# Designing a nanobody against a Thermocrinis DUF4468 protein

This site on the DUF4468 domain-containing protein from Thermocrinis posed a mixed chemical problem. A binder had to cover largely nonpolar strands while also meeting helices that carry both acidic and basic side chains. All structures and binding outcomes here were computed, and none was measured.

Target sequence: MESKAILKGLILGLVLFQTAIGGEVCLSELKNPYPDDYLDYALRRTVERAFLQAGERLRCGEGSEKVTVEVLEYKDIPTGLSPFQRVNSYNLFLSFELKTQSKSYKYSVAVPYFLPSWGQGDLPKRSALEDALGIIYPRLIEDLIRR

Starting nanobody: QVQLVESGGGLVQAGGSLRLSCAASGRTFSISAMGWFRQAPGKEREIVGAIFWGSGRTYYADSVRGRVTISRDYAQNTVYLQMNSLKPEDTAVYYCAAYTSLLITDLFRPSAYDYWGQGTQVTVSS

Computed backbone of the complex, before any changes:
Amino acid sequence: MESKAILKGLILGLVLFQTAIGGEVCLSELKNPYPDDYLDYALRRTVERAFLQAGERLRCGEGSEKVTVEVLEYKDIPTGLSPFQRVNSYNLFLSFELKTQSKSYKYSVAVPYFLPSWGQGDLPKRSALEDALGIIYPRLIEDLIRR
Amino acid sequence: QVQLVESGGGLVQAGGSLRLSCAASGRTFSISAMGWFRQAPGKEREIVGAIFWGSGRTYYADSVRGRVTISRDYAQNTVYLQMNSLKPEDTAVYYCAAYTSLLITDLFRPSAYDYWGQGTQVTVSS
Repeated sequence: MESKAILKGLILGLVLFQTAIGGEVCLSELKNPYPDDYLDYALRRTVERAFLQAGERLRCGEGSEKVTVEVLEYKDIPTGLSPFQRVNSYNLFLSFELKTQSKSYKYSVAVPYFLPSWGQGDLPKRSALEDALGIIYPRLIEDLIRR
Repeated sequence: QVQLVESGGGLVQAGGSLRLSCAASGRTFSISAMGWFRQAPGKEREIVGAIFWGSGRTYYADSVRGRVTISRDYAQNTVYLQMNSLKPEDTAVYYCAAYTSLLITDLFRPSAYDYWGQGTQVTVSS
């Protein structure tokens, strides 16, 4: 009688402890229709770090929750011209969807960036993308915790 | 849902330095950027500078460029305005403000900021 009751209490305690541990998540797919390899890297990093910060583990395998990310829109909107009618400022717009097994989350963000008079490639745009993702990151963590 | 409290204002002589602080509380995860504004008597409120909360990238008004630095302590939810080489023209009430929209299209416009502190007086004597 007493040994069965003690064993049942132990099993229940283990189950309650295990249900408090965060799950395992696999970012199984990132769909990016835009030709920007840095976007793939930065968005994947941001989403994965948000799951880690929300208390999940990153693991692909049997029993993991598969999640997907899809870039919906990634564009520059001109906001200013130089005296020589060259576009010298933009708003960077990013929209993407995170699909989990329980919920889908959509984020739309815009941040400004400026081109130097002559400049090197994608540095201003990459910095703006990091600004945009940095704005989304804490909101993403909060949404993941609350799911 | 966000509360902001400025501190560090006071009287300082021209050429001196002063550091303002702004502590944020409440739903601070919703802060996209923080701005420092100032308002002199009889003038409209104007931008001093702004900081993106996540990345720490800063922008400054031309009138103060090179003399001010905005920084933040992410763990304490606090933003700072370090002002150096102060001039009598810098005399104003200084406000911190929080930008909580994800559409950050106008960092310099006061109307784009959703939450405001009470302000702290800075007086620069000649």

Numbering runs sequentially along each chain, without an antibody scheme. The nanobody's CDR1 loop lay by target residues I135 to R146, CDR2 around target D131, and CDR3 along the target strand from S108 to P112. Every change was made in the binder, and each round was compared with the current lead, initially the starting design.

Round 1. S to D at position 30 in CDR1 was combined with R to P at position 57 in CDR2. The backbone of S30 had hydrogen-bonded to target R139, while R57 had rested against target S127 and formed a salt bridge with D131. Predicted binding was much weaker, and the complex could not be modelled reliably. Proline cannot form a salt bridge and restricts the backbone, but either change could have contributed.

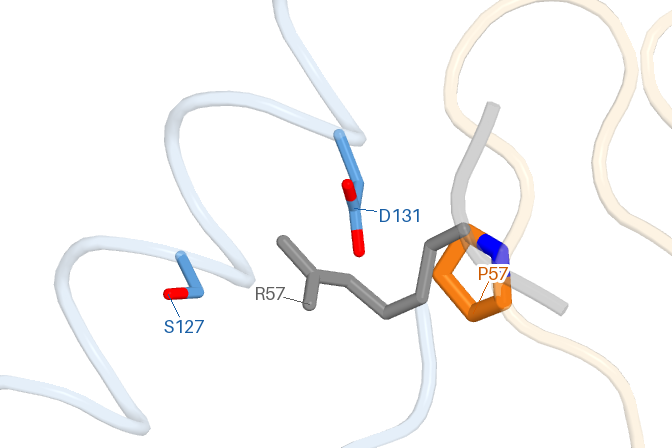
R to P at position 57 beside target S127 and D131, with the old side chain gray, the new one orange and target residues blue. Dashes in these pictures mark polar contacts in a single prediction; some don't hold up in repeat predictions, and the text doesn't count them.

Round 2. The changes were S to T at position 55 in CDR2 and L to I at position 103 in CDR3. S55 had hydrogen-bonded to target D131, and L103 had touched target V109. The pair was predicted to strengthen binding and became the current lead. T55 kept the hydrogen bond and also reached target E130, while I103 added target A110, although binder F52 lost touch with target P112. Threonine keeps serine's hydroxyl and adds a methyl group, which may have improved the fit, but the two changes shared the credit.

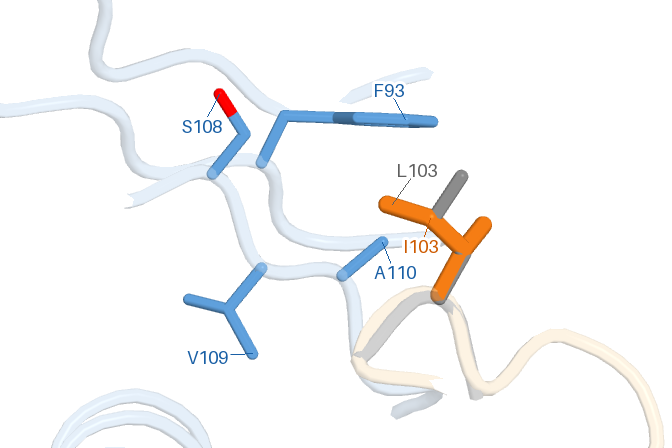
L to I at position 103, with target F93, S108, V109 and A110.

Round 3. This round made F to A at position 52 in CDR2, L to I at position 102 and I to L at position 104. F52 had covered target V111, D131 and I135. The two CDR3 residues had formed backbone hydrogen bonds with target A110, with L102 also touching V109 and R139, and I104 touching P112 and I135. The combination was predicted to impair binding severely, and no dependable pose emerged. Removing the ring while reshaping two strand-pairing residues may have disrupted the nonpolar center.

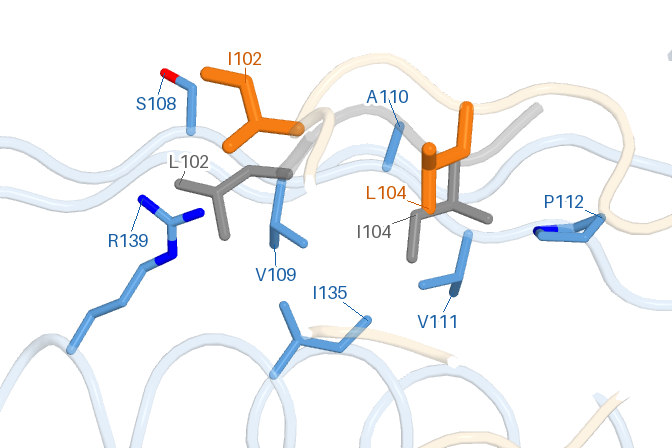
L to I at position 102 and I to L at position 104, overlaid on the lead's pose near target V109, A110, P112 and I135.

Round 4. S to E at position 32 came with R to Y at position 57 and L to M at position 107. S32 had sat against target I135, R57 had paired with target D131, and CDR3's L107 had only grazed target P112. Predicted binding was far weaker, with no trustworthy placement of the nanobody. A charge beside nonpolar I135 and the loss of the salt bridge were both plausible causes.

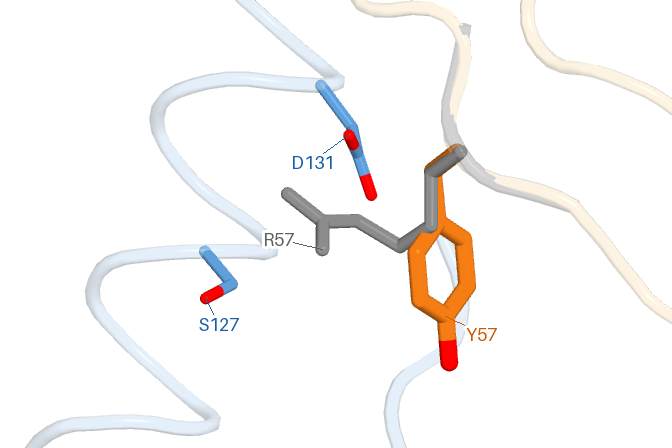
R to Y at position 57, overlaid on the lead's pose with target S127 and D131.

Round 5. The only change was R to E at position 57, where arginine had contacted target S127 and D131. It was predicted to be strongly deleterious, and the binding geometry was left uncertain. Reversing the charge presumably turned attraction to D131 into repulsion. This position alone was enough to upset the modelled interface.

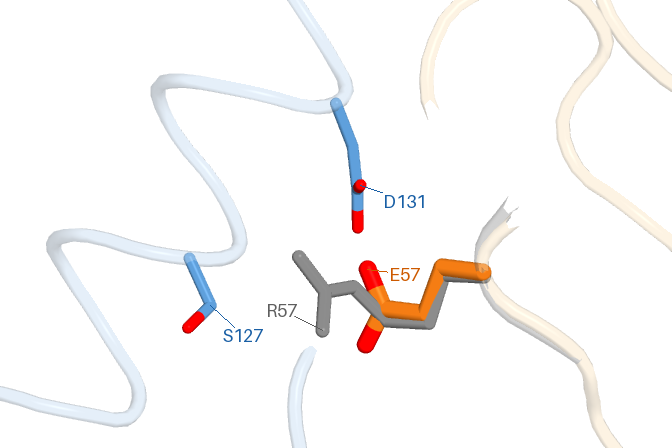
R to E at position 57, overlaid on the lead's pose with target S127 and D131.

Round 6. L to E at position 107 replaced a leucine that had only brushed target P112. The change was predicted to weaken binding greatly, and no reliable complex was obtained. So slight a contact did not explain the loss. The leucine may have supported the shape of CDR3, or the new charge may have suited its surroundings poorly.

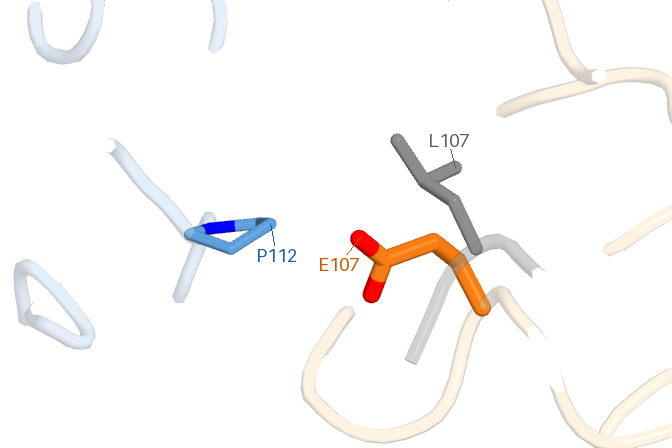
L to E at position 107, with target P112.

Round 7. F to M at position 29 was joined by Y to L at position 59 and I to L at position 103. In CDR1, F29 had lain across target P138, R139 and E142, while Y59 in CDR2 had met target F114, and I103 had touched target V109 and A110. Predicted binding was much weaker. M29 only skimmed its helical patch, L59 still met F114, and L103 lost A110. Flexible methionine probably covered the helix less well than a flat ring, though its effect was not isolated.

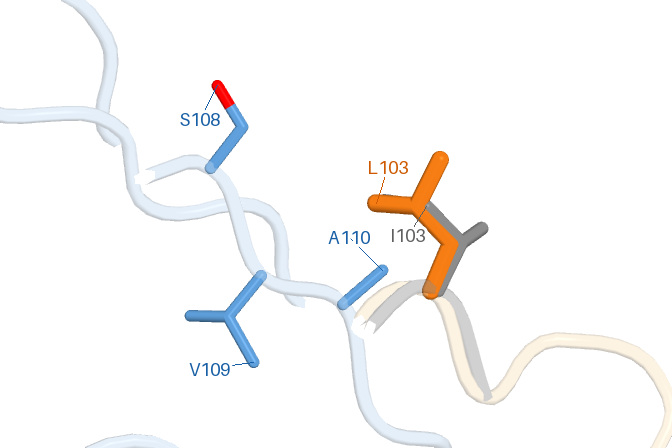
I to L at position 103, with target S108, V109 and A110.

Round 8. S to D at position 30 returned, now with R to K at position 57. S30 had bonded through its backbone to target R139, and R57 had engaged target S127 and D131. Together they were predicted to impair binding greatly. The backbone bond and salt bridge both survived, but K57 missed S127, binder S32 left target I135, and binder T55 left target E130. Keeping the positive charge was not enough in this pairing, perhaps because lysine lacks arginine's broad, flat end.

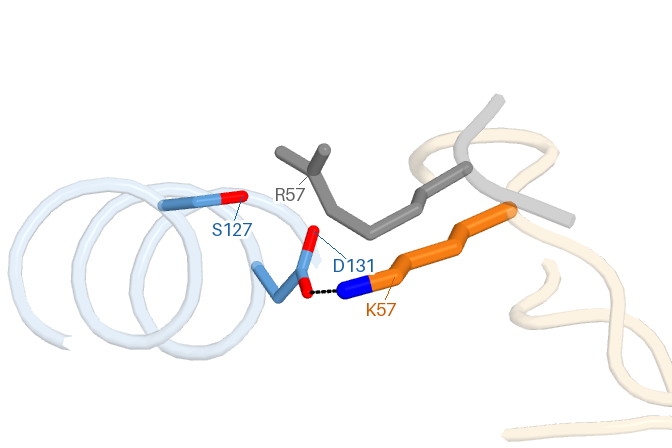
R to K at position 57, with target S127 and D131.

Round 9. S to D at position 30 was tested alone, at the residue whose backbone had bonded to target R139. Predicted binding was weaker. D30 kept that bond but brought a negative charge near target E142. Binder R27 gained a salt bridge to E142, while binder T55 lost target E130. Repulsion from E142 was a likely cost. Since this loss was smaller than in round 8, the lysine had probably added a penalty of its own.

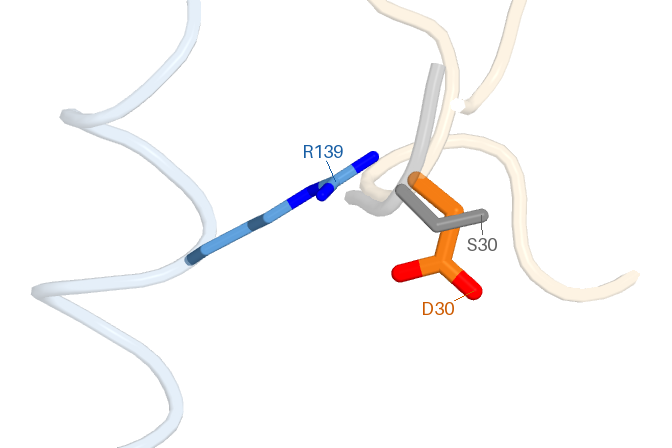
S to D at position 30, with target R139.

Round 10. I to V at position 104 shortened a residue that had touched target P112 and I135 and paired its backbone with A110. The change was predicted to improve binding and was carried into the current lead. V104 kept the backbone bond and I135 but gave up P112, and binder L102 shifted from target V109 to S108. The contacts offered no clear explanation, although a smaller branched side chain may have let the loop settle more comfortably.

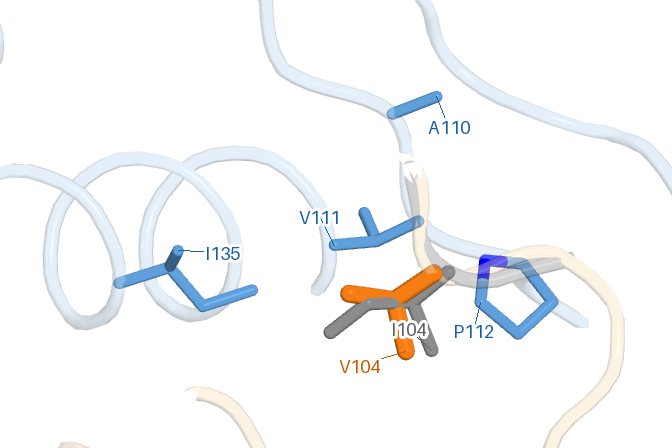
I to V at position 104, with target A110, V111, P112 and I135.

Round 11. The changes were S to A at position 30, S to V at position 32 and F to K at position 52. Both serines had hydrogen-bonded to target R139, S32 had also touched I135, and F52 had spanned target V111, P112, D131 and I135. The set was predicted to be highly deleterious, and the nanobody could not be placed with confidence. Valine removed the hydroxyl at position 32 and lysine brought charge to a mostly nonpolar patch, so several causes were possible.

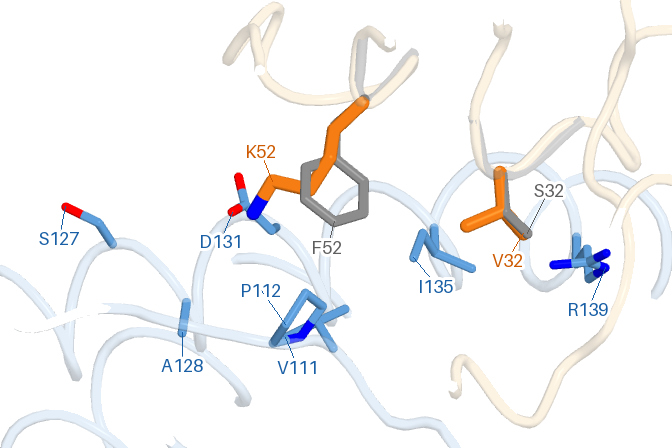
F to K at position 52 and S to V at position 32, overlaid on the lead's pose near target V111, D131, I135 and R139.

Round 12. F to Y at position 29 accompanied V to F at position 104. F29 had covered target P138, R139 and E142, and V104 had sat by target A110 and I135. Predicted binding was far weaker, without a credible pose. Crowding at position 104 would fit the earlier preference for valine over isoleucine, but the added hydroxyl at position 29 could not be ruled out.

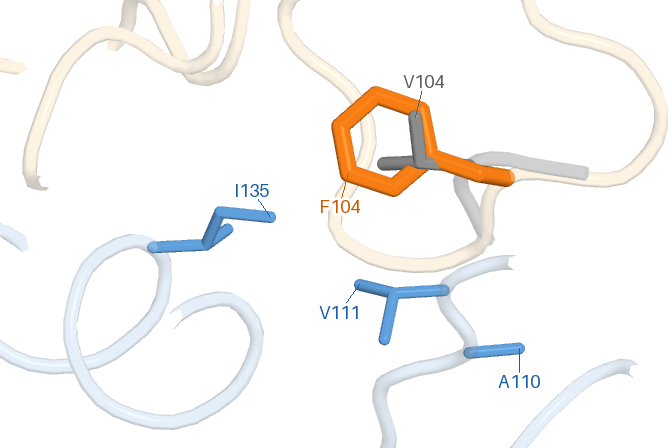
V to F at position 104, with target A110, V111 and I135.

Round 13. F to L at position 52 removed the ring that had contacted target V111, P112, D131 and I135. The change was predicted to be neutral and was not kept. L52 retained only D131. Elsewhere, binder Y59 lost target F114, R57 lost a hydrogen bond to the backbone of target S127, and L102 traded target I136 for V109. The contacts did not explain this tolerance, but the ring was apparently dispensable.

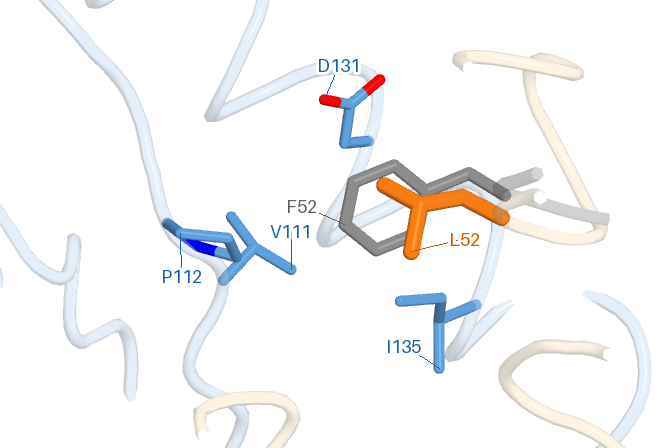
F to L at position 52, with target V111, P112, D131 and I135.

Round 14. R to L at position 57 was paired with L to F at position 107. R57 had bonded to target S127 and D131, whereas L107 had made marginal contact with target P112. The pair was predicted to weaken binding sharply. F107 now rested on P112, L57 merely brushed it, and the backbones of binder G54 and T55 bonded to D131. However, the salt bridge was gone, binder F52 lost target V111 and D131, and binder F29 lost target R139. Losing the arginine was the likeliest cause, in keeping with the other variants there.

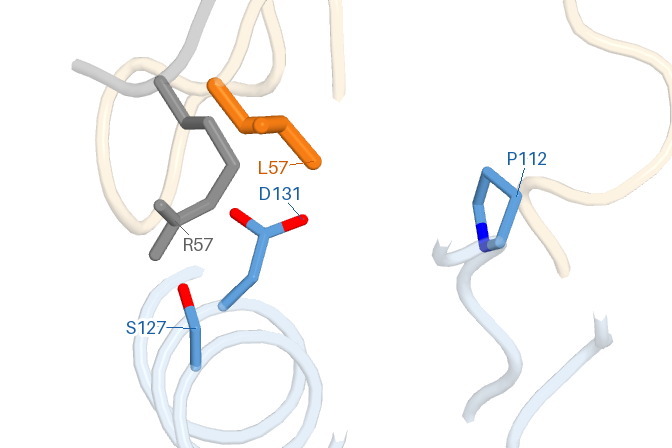
R to L at position 57, with target P112, S127 and D131.

Round 15. S to R at position 30 came with L to T at position 102 and D to G at position 106. S30 had bonded to target R139, L102 had touched target S108, I136 and R139 while pairing with A110, and D106 in CDR3 had lacked any stable target contact. Predicted binding was stronger, and this design became the current lead. R30 and T102 kept their backbone bonds, and T102 added a hydrogen bond to the backbone of S108 while touching V109, I135 and R139. G106 remained out of contact. Binder I103 gained target S108 and binder F108 gained target F114, although V104 lost I135. The new hydroxyl, a positive charge near E142 and a freer loop could each have helped.

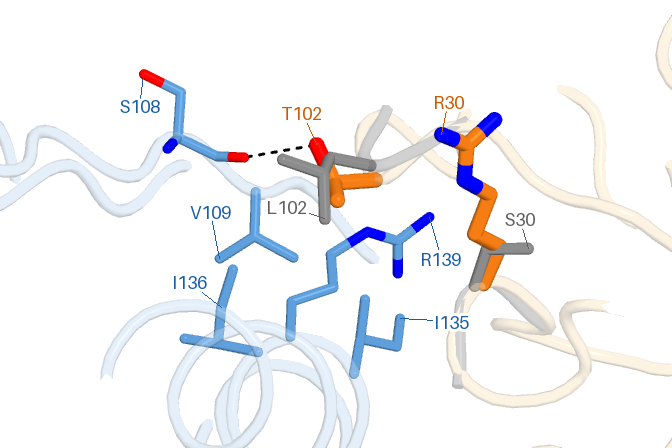
L to T at position 102 and S to R at position 30, with target S108, V109, I135, I136 and R139.

Round 16. I to L at position 103 altered a residue that had lain against target S108, V109 and A110. Predicted binding was essentially unchanged, and isoleucine stayed. L103 reached the same residues, suggesting that either shape fitted. This hinted that position 55 had mattered more in round 2, and positions 29 or 59 in round 7, although the surrounding sequence had since changed.

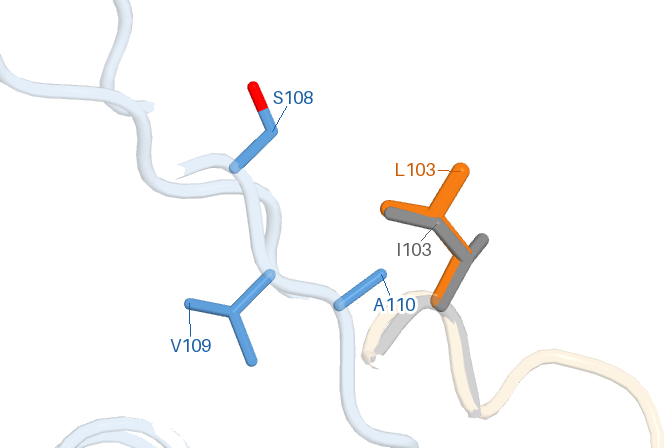
I to L at position 103, with target S108, V109 and A110.

The best design overall came from round 15. It carried R30, T55, T102, I103, V104 and G106, had a confidently modelled interface, and was predicted to bind far more strongly than the starting nanobody.

Final nanobody: QVQLVESGGGLVQAGGSLRLSCAASGRTFRISAMGWFRQAPGKEREIVGAIFWGTGRTYYADSVRGRVTISRDYAQNTVYLQMNSLKPEDTAVYYCAAYTSTIVTGLFRPSAYDYWGQGTQVTVSS

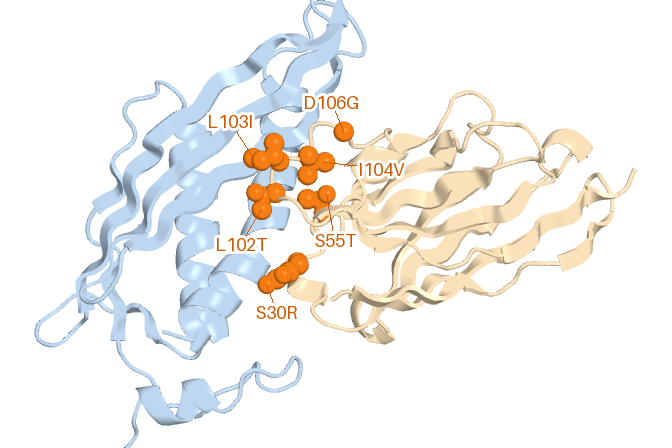
The whole final complex, with the target pale blue, the binder pale orange and side chains that differ from the start as orange spheres.

For this target, the predictions favored a CDR3 whose backbone paired with target A110 through positions 102 and 104. Valine was preferred to isoleucine at 104, and either isoleucine or leucine served at 103. Threonine at 102 and glycine at 106 were supported only in combination. In CDR2, the predictions favored arginine at 57 and a small hydroxyl-bearing residue at 55, both facing target D131, with phenylalanine or leucine at 52. Along the helix bearing target I135, R139 and E142, the best design used serine at 32, phenylalanine at 29 and arginine at 30, and it kept tyrosine at 59 against target F114.

The clearest things to avoid were acidic side chains at binder positions 30, 57 and 107, each predicted to be deleterious alone. Other replacements of R57, bulk at 104 and substitutions at 29 or 32 also looked risky, although these were only tested alongside other changes.